Student: The target is a gamma-glutamylcyclotransferase AIG2-like domain-containing protein from Chloroflexota: MADQLPVFIYGTLLRGEPYHDRLAAVAAEIQDAVMPGAVLHNLGPFPMLRPGTGRVVGELVWLHSEVDEMALAELDTIEGVRRALYHRERRPVLLTGCGPLLEAWVYVGSEAIAEQYPVIPNGDWRQR

The starting nanobody, numbered sequentially along its chain, is: QVQLQESGGGLVQAGGSLRLSCAASGTIANFDMVGWYRQAPGKERELVAGIFSNGKLAYADSVKSRFTISRDNAKNTVYLQMNSLKPEDTAVYYCAALKKTEPPIFYWGQGTQVTVSS

The two are predicted to dock like this:
């Protein structure tokens, strides 16, 4: 069971973004991270991550162990409307700078939707 | 609130055609995308075809060249023409409309069953 994997976030849940408070109550630790082999599309109010030849700047979030299954289920529920937009998969992520590759959960956007919108060239939602 | 109502589903033999319609109670042109999703038993809902506000169309790879999405703004209706149907197209088909707010809002129809027999 992969209930101990961190979640890689890259959009409106990031620290300093409007929806971060939804995550803050269940996050045990947040660290800067970069997902290689990915690109970020700008849909306007929110981004979509897709596999690609770039890098996406984001954060890894470790959920409190006593609530991690429930918190991940709540994230899936929030993204349940967004499941028509996203699906959750495991992908390698680098902790900032020189960290090892870690497996993390990530919400990957629909290819058909994402390709209609421009790529964020630097892969960084907060620098868009 | 927008309500979406699908029609046109049913049972059809492989190789056949069906045309789905989705009537909307609100103005479809106000949405960032209108389109069709499908869900087979035990599978996640997937995008089949969409019309974006900029006029661009999107299709899932599995249905390209066989399905055609269109809209009639005067009738507030979205259509999905499904040709050369295969048993793997069997699913409940949902009309959907997306507003790209934060968080995004999807409006869903009730679904219409499409069953393709071999």
């Amino acid at each position: 069971m992969a209930d101990q994997l961190p979640v890689f976030i890259y959009g409106t849940l990031l620290r300093g973004e409007p929806y971060h408070d939804r995550l803050a109550a269940v996050a045990a630790e947040i660290q800067d991270a970069v997902m290689p082999g990915a690109v970020l599309h700008n849909l306007g109010p929110f981004p979509m991550l897709r596999p690609g030849t770039g890098r996406v700047v984001g954060e890894l979030v470790w959920l409190h162990s006593e609530v991690d299954e429930m918190a991940l289920a709540e994230l899936d529920t929030i993204e349940g409307v967004r499941r028509a937009l996203y699906h959750r998969e495991r992908r390698p992520v680098l902790l900032t700078g020189c960290g090892p590759l870690l497996e993390a959960w990530v919400y990957v956007g629909s290819e058909a939707i994402a390709e209609q919108y421009p790529v964020i060239p630097n892969g960084d939602w907060r620098q868009r | 609130q927008v309500q979406l109502q699908e029609s046109g589903g049913g049972l059809v033999q492989a190789g056949g055609s069906l045309r789905l319609s989705c009537a909307a109670s609100g103005t479809i042109a106000n949405f960032d995308m209108v389109g069709w999703y499908r869900q087979a038993p035990g599978k996640e809902r997937e995008l089949v075809a969409g019309i974006f506000s900029n006029g661009k169309l999107a299709y899932a790879d599995s249905v390209k060249s066989r399905f055609t999405i269109s809209r009639d703004n005067a009738k507030n209706t979205v259509y999905l023409q499904m040709n050369s149907l295969k048993p793997e197209d069997t699913a409940v088909y949902y009309c959907a409309a997306l507003k790209k707010t934060e968080p995004p809002i999807f409006y869903w129809g009730q679904g219409t069953q499409v069953t393709v027999s071999s």

Tutor: Every structure and binding outcome here is predicted, and none is measured.

Student: The first round changes the binder's lysine 56 to leucine in CDR2 and glutamate 102 to phenylalanine in CDR3. Neither has known contacts, since the starting design has no reliable pose. Is this a predicted gain of binding?

Tutor: No, a predicted loss. The variant also lacks a reliable pose, so no contacts explain it. The starting design remains the template.

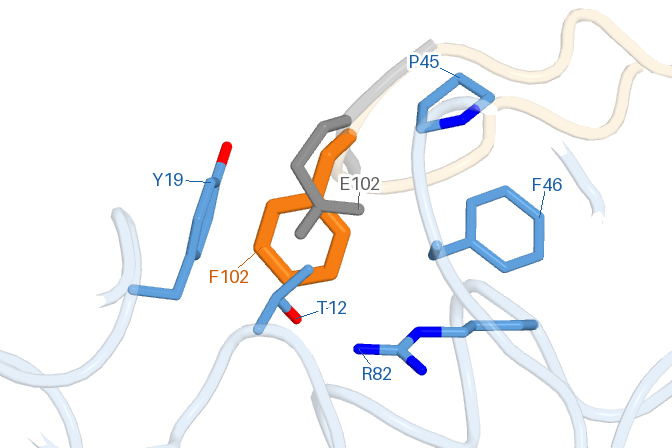
Glutamate 102 to phenylalanine near target Tyr19, Phe46 and Arg82, with the old side chain gray, the new one orange and target residues blue. Dashes in these pictures mark polar contacts in a single prediction; the text goes by what most predictions agree on, which may be fewer bonds.

Student: Next come alanine 29 to leucine in CDR1 and leucine 57 to alanine in CDR2, again without known contacts. Is the prediction an upgrade or a downgrade?

Tutor: An upgrade, and both mutations enter the template. A pose emerges, but Leu29 makes no consistent contact and Ala57 only grazes target Gln116. That hardly explains the gain, and neither can be credited alone.

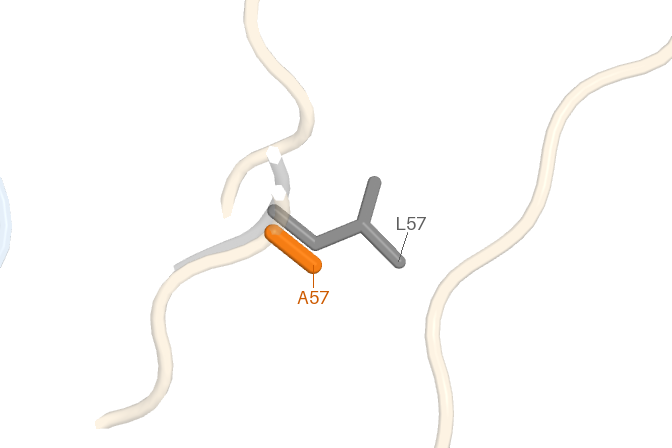
Leucine 57 to alanine, with no target residue close enough to draw.

Student: Binder Glu102 now lies against target Thr12 and Tyr19, hydrogen-bonds to both and forms a salt bridge with Arg82. With glutamate 102 to glycine, is predicted binding increased, decreased or unchanged?

Tutor: Sharply decreased, and the pose becomes uncertain. Glycine probably leaves that surface uncovered and loosens CDR3.

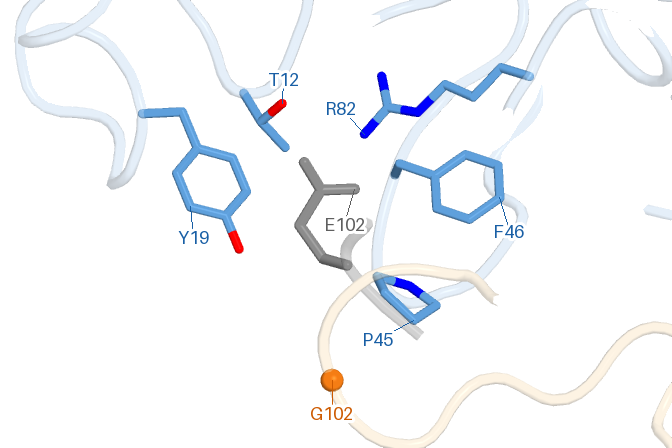
Glutamate 102 to glycine, laid onto the earlier pose near target Thr12, Tyr19 and Arg82.

Student: Take serine 53 to arginine in CDR2 with lysine 100 to isoleucine in CDR3. Ser53 has no steady partner, while Lys100 rests on target Leu43 and Tyr117 and hydrogen-bonds to the Leu43 backbone. Does the pair improve predicted binding?

Tutor: Yes, and both carry forward. Arg53 finds no steady partner either. Ile100 gives up the hydrogen bond but contacts target Leu43, Pro45, Phe46 and Tyr117. This oily patch plausibly prefers a hydrocarbon to a charge, though the mutations are not separated.

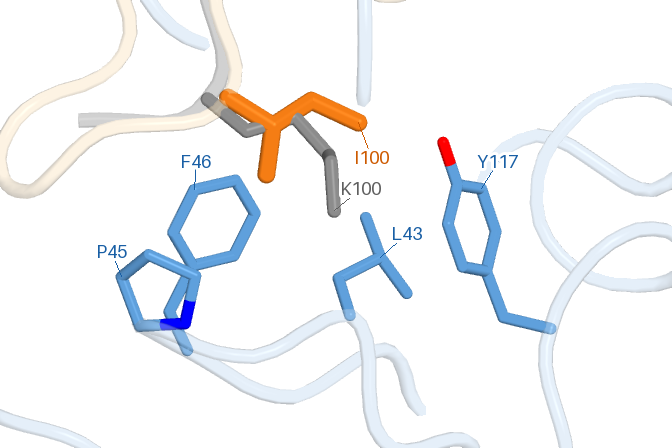
Lysine 100 to isoleucine among target Leu43, Pro45, Phe46 and Tyr117.

Student: In CDR3, Pro104 sits against target Phe46, Arg82 and Leu85. Would you expect proline 104 to glutamine to destabilise the complex?

Tutor: Yes, it is likely much less stable. Gln104 keeps Phe46 and Leu85 but loses Arg82. Proline probably braces the loop and suits those nonpolar neighbours better than a flexible amide does.

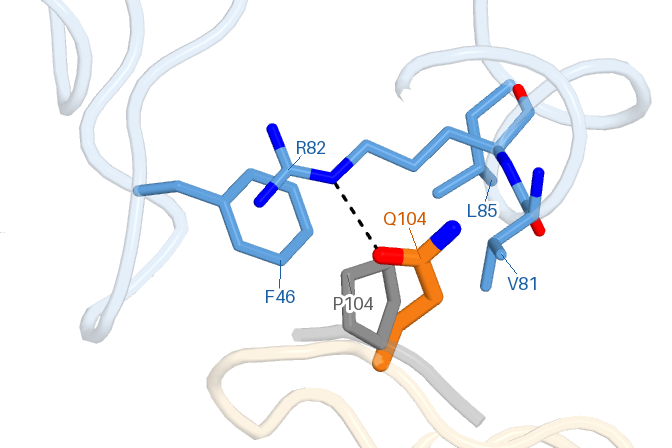
Proline 104 to glutamine near target Phe46, Arg82 and Leu85.

Student: Tyr59 in CDR2 just brushes target Ala112. Should tyrosine 59 to tryptophan count as a predicted gain?

Tutor: No, it is about neutral, so the template stays. Tryptophan also only brushes Ala112, suggesting that a larger ring has little to reach here.

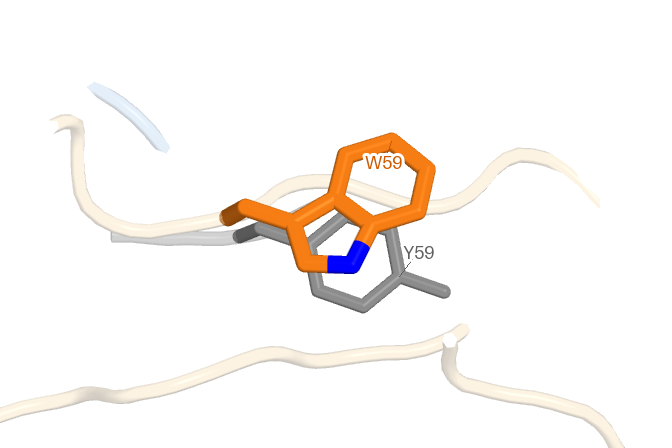
Tyrosine 59 to tryptophan, with no target residue near enough to show.

Student: Its neighbour Ala58 nestles against Ala112 and Gln116 in a target helix. Is alanine 58 to aspartate a predicted upgrade or downgrade?

Tutor: A large downgrade. Asp58 keeps Ala112 and hydrogen-bonds to Gln116, but sits near the negative target Glu115, and binder Met33 loses target Ile113. Charge repulsion probably outweighs the new bond.

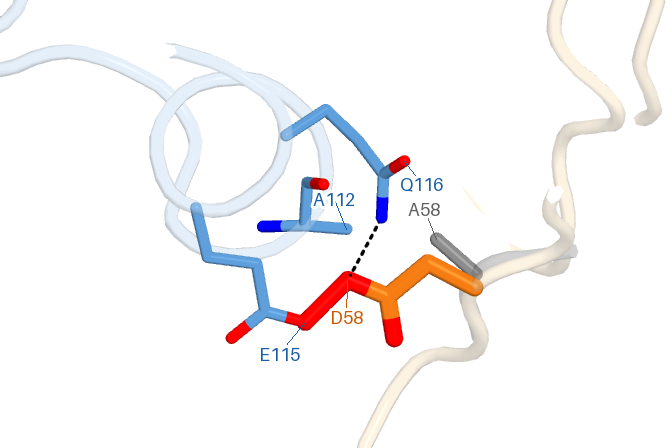
Alanine 58 to aspartate beside target Ala112, Glu115 and Gln116.

Student: In CDR3, Leu98 grazes target Leu85, and Pro103 grazes target Tyr19 and Arg82. How would you classify the predicted effect of leucine 98 to isoleucine with proline 103 to isoleucine?

Tutor: Binding is greatly decreased. Ile98 still grazes Leu85, Ile103 settles against Tyr19, and binder Glu102 gains a hydrogen bond to Tyr19. These contacts don't explain the drop. Losing proline's rigidity might, but either mutation could be responsible.

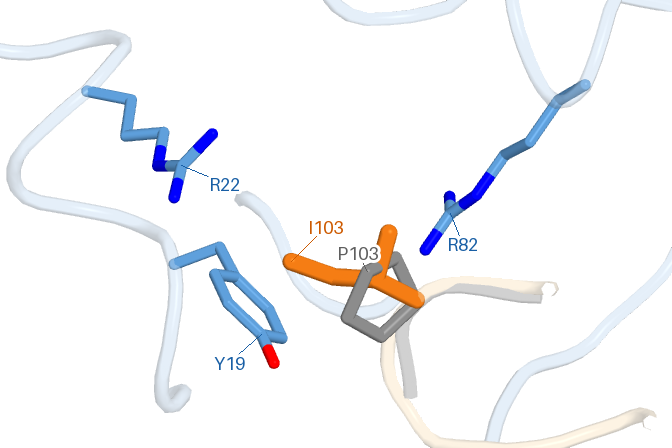
Proline 103 to isoleucine near target Tyr19, Arg22 and Arg82.

Student: In the current template, Glu102 simply leans on target Thr12 and Tyr19. Does glutamate 102 to leucine improve predicted binding?

Tutor: Yes, and it joins the template. Leu102 keeps both contacts and adds target Pro18 and Phe46, although binder Phe52 loses target Tyr117. Leucine probably covers these rings without the cost of burying a charge. Greasiness alone may not suffice, given the earlier paired phenylalanine variant.

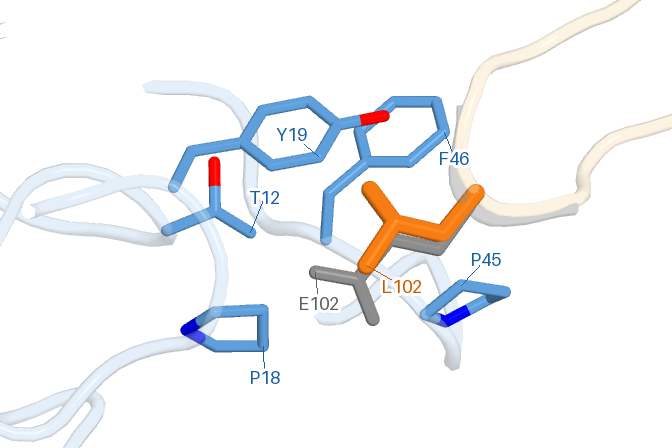
Glutamate 102 to leucine among target Thr12, Pro18, Tyr19 and Phe46.

Student: Ile100 covers target Leu43, Pro45, Phe46 and Tyr117, and Phe106 in CDR3 covers target Ala84 and Leu85. Would isoleucine 100 to leucine with phenylalanine 106 to tryptophan destabilise the modelled complex?

Tutor: Yes, severely. Leu100 loses Pro45, and Trp106 trades both partners for target Arg83. Both stay hydrophobic, so shape seems to matter, though the blame can't be divided.

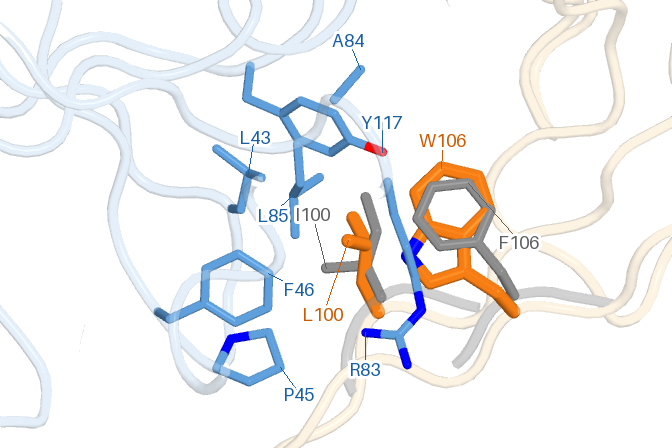
Isoleucine 100 to leucine and phenylalanine 106 to tryptophan, with target Leu43, Pro45, Phe46, Arg83, Ala84, Leu85 and Tyr117.

Student: Phe52 in CDR2 rests on Ile113 and Gln116 of the target helix, and Phe106 on target Ala84 and Leu85. Is phenylalanine 52 to arginine with phenylalanine 106 to glutamine a predicted gain?

Tutor: No, a heavy loss. Arg52 contacts Gln116 and Tyr117 and hydrogen-bonds to the Gln116 backbone, but leaves Ile113. Gln106 shifts to Arg83, while binder Leu98 picks up Leu85. The new contacts apparently cannot replace two rings on nonpolar surfaces.

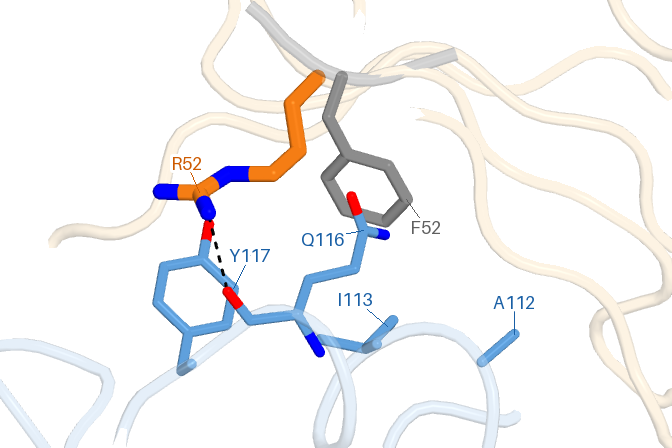
Phenylalanine 52 to arginine near target Ile113, Gln116 and Tyr117.

Student: Ala58 now touches target Ala112, and Pro103 skims target Tyr19. Are alanine 58 to valine and proline 103 to arginine together a predicted upgrade or downgrade?

Tutor: A steep downgrade. Val58 adds target Gln116 and binder Phe52 regains Tyr117, but Arg103 lands near the positive target Arg22 and binder Leu102 loses Thr12. Repulsion, a looser loop or crowding at 58 could each contribute.

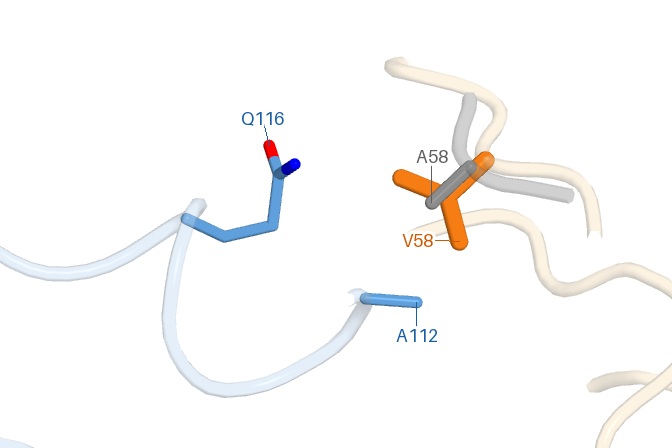
Alanine 58 to valine beside target Ala112 and Gln116.

Student: Consider alanine 58 to serine with threonine 101 to isoleucine. Ala58 touches target Ala112, and Thr101 in CDR3 skims target Pro45 and Phe46. Is predicted binding increased, decreased or unchanged?

Tutor: Essentially unchanged, so neither is kept. Ser58 stays on Ala112 and hydrogen-bonds to its backbone and to target Glu115 and Gln116, while Ile101 still only skims its partners. Binder Leu47, Phe52 and Ala57 also gain contacts. The new hydrogen bonds may merely replace ones with water.

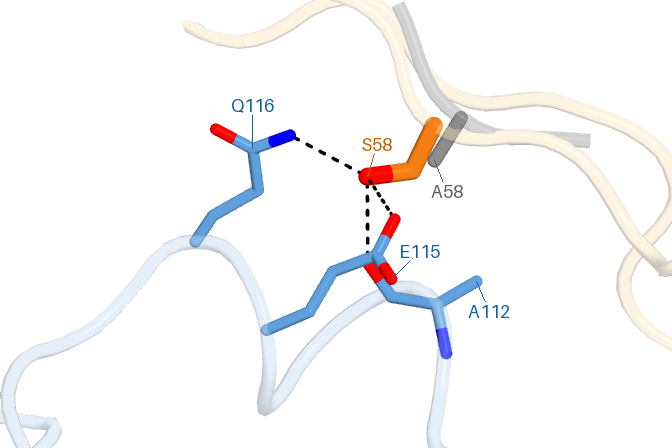
Alanine 58 to serine near target Ala112, Glu115 and Gln116.

Student: With Phe52 lying on target Ile113 and Gln116, does phenylalanine 52 to tyrosine improve predicted binding?

Tutor: No, it makes it much worse. Tyr52 contacts Gln116 and Tyr117 but loses Ile113. The added hydroxyl probably shifts the ring off that hydrophobic side chain.

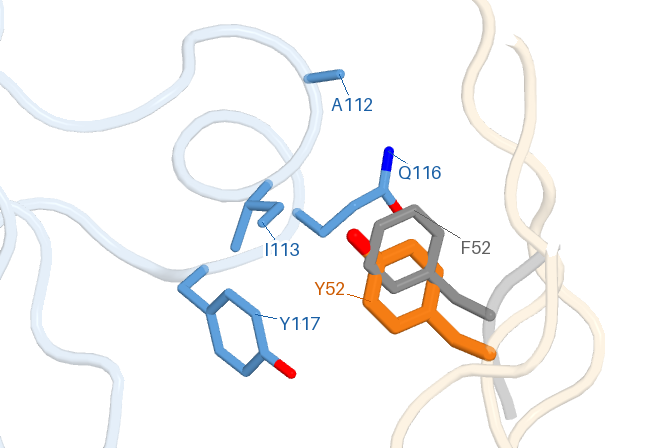
Phenylalanine 52 to tyrosine near target Ile113, Gln116 and Tyr117.

Student: Would you expect phenylalanine 52 to leucine with leucine 102 to aspartate to destabilise the complex? Phe52 has target Ile113 and Gln116, and Leu102 has target Thr12, Pro18, Tyr19 and Phe46.

Tutor: Yes, it is likely strongly destabilised. Leu52 holds only Gln116. Asp102 keeps Tyr19, with a backbone hydrogen bond, and forms a salt bridge with target Arg82, but loses the other three partners. The ion pair apparently cannot repay the packing lost across both sites.

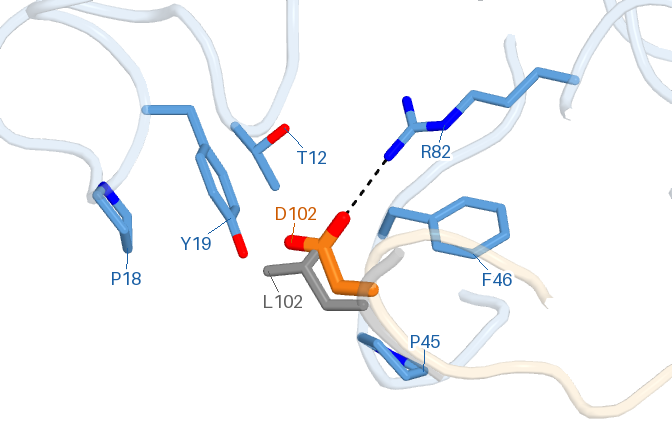
Leucine 102 to aspartate near target Thr12, Pro18, Tyr19, Phe46 and Arg82.

Student: Asp32 in CDR1 makes glancing contact with target Tyr117. Is aspartate 32 to phenylalanine a predicted gain?

Tutor: No, a large loss, with no dependable pose left. So slight a contact doesn't explain this, though aspartate may support the loop's shape.

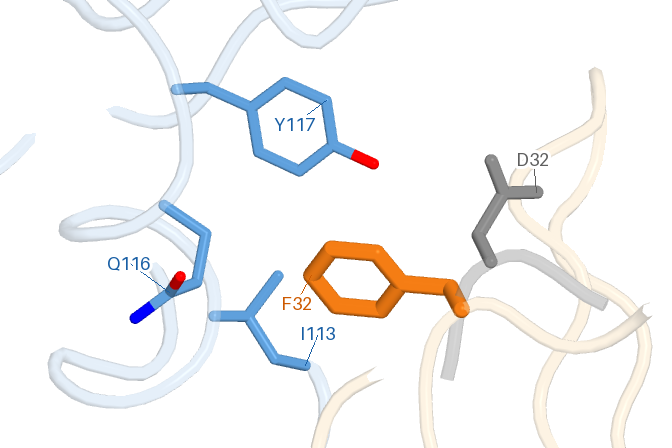
Aspartate 32 to phenylalanine near target Ile113, Gln116 and Tyr117.

Student: Which design comes out best?

Tutor: The template carrying Leu29, Arg53, Ala57, Ile100 and Leu102, which has a confident modelled interface and far better predicted binding than the start: QVQLQESGGGLVQAGGSLRLSCAASGTILNFDMVGWYRQAPGKERELVAGIFRNGKAAYADSVKSRFTISRDNAKNTVYLQMNSLKPEDTAVYYCAALKITLPPIFYWGQGTQVTVSS

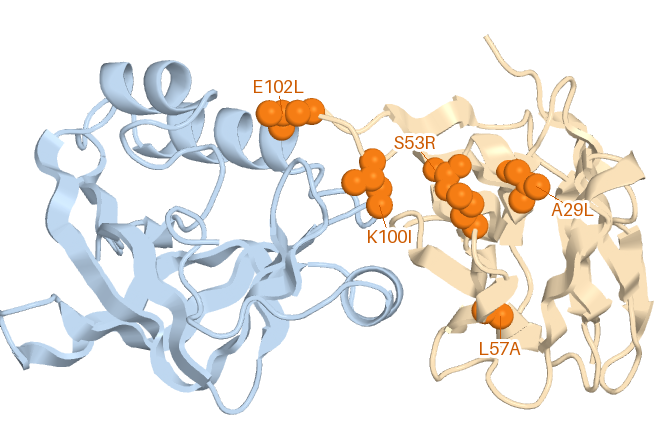
The final complex, with the target pale blue, the binder pale orange and side chains that differ from the start as orange spheres.

Student: What does this target want from a binder?

Tutor: The predictions favor closely fitted hydrophobic side chains, led by CDR3 on the target's loops. Ile100 covers target Leu43, Pro45, Phe46 and Tyr117, and Leu102 covers Thr12, Pro18, Tyr19 and Phe46. Rigid Pro104 meets Phe46 and Leu85, while Phe106 meets Ala84 and Leu85. Framework Tyr37 also rests on target Ala84 and hydrogen-bonds to its backbone.

Against the target helix, they favor phenylalanine at binder position 52, sharing Ile113 with binder Met33, and a small, uncharged residue at 58 facing Ala112. All three replacements at 52 lose Ile113.

They argue against glycine at 102, glutamine at 104, phenylalanine at 32 and a negative charge near target Glu115. On weaker evidence from paired mutations, they also discourage replacing Pro103 or Phe106, placing a positive charge near target Arg22, and trading nonpolar packing for a hydrogen bond or salt bridge.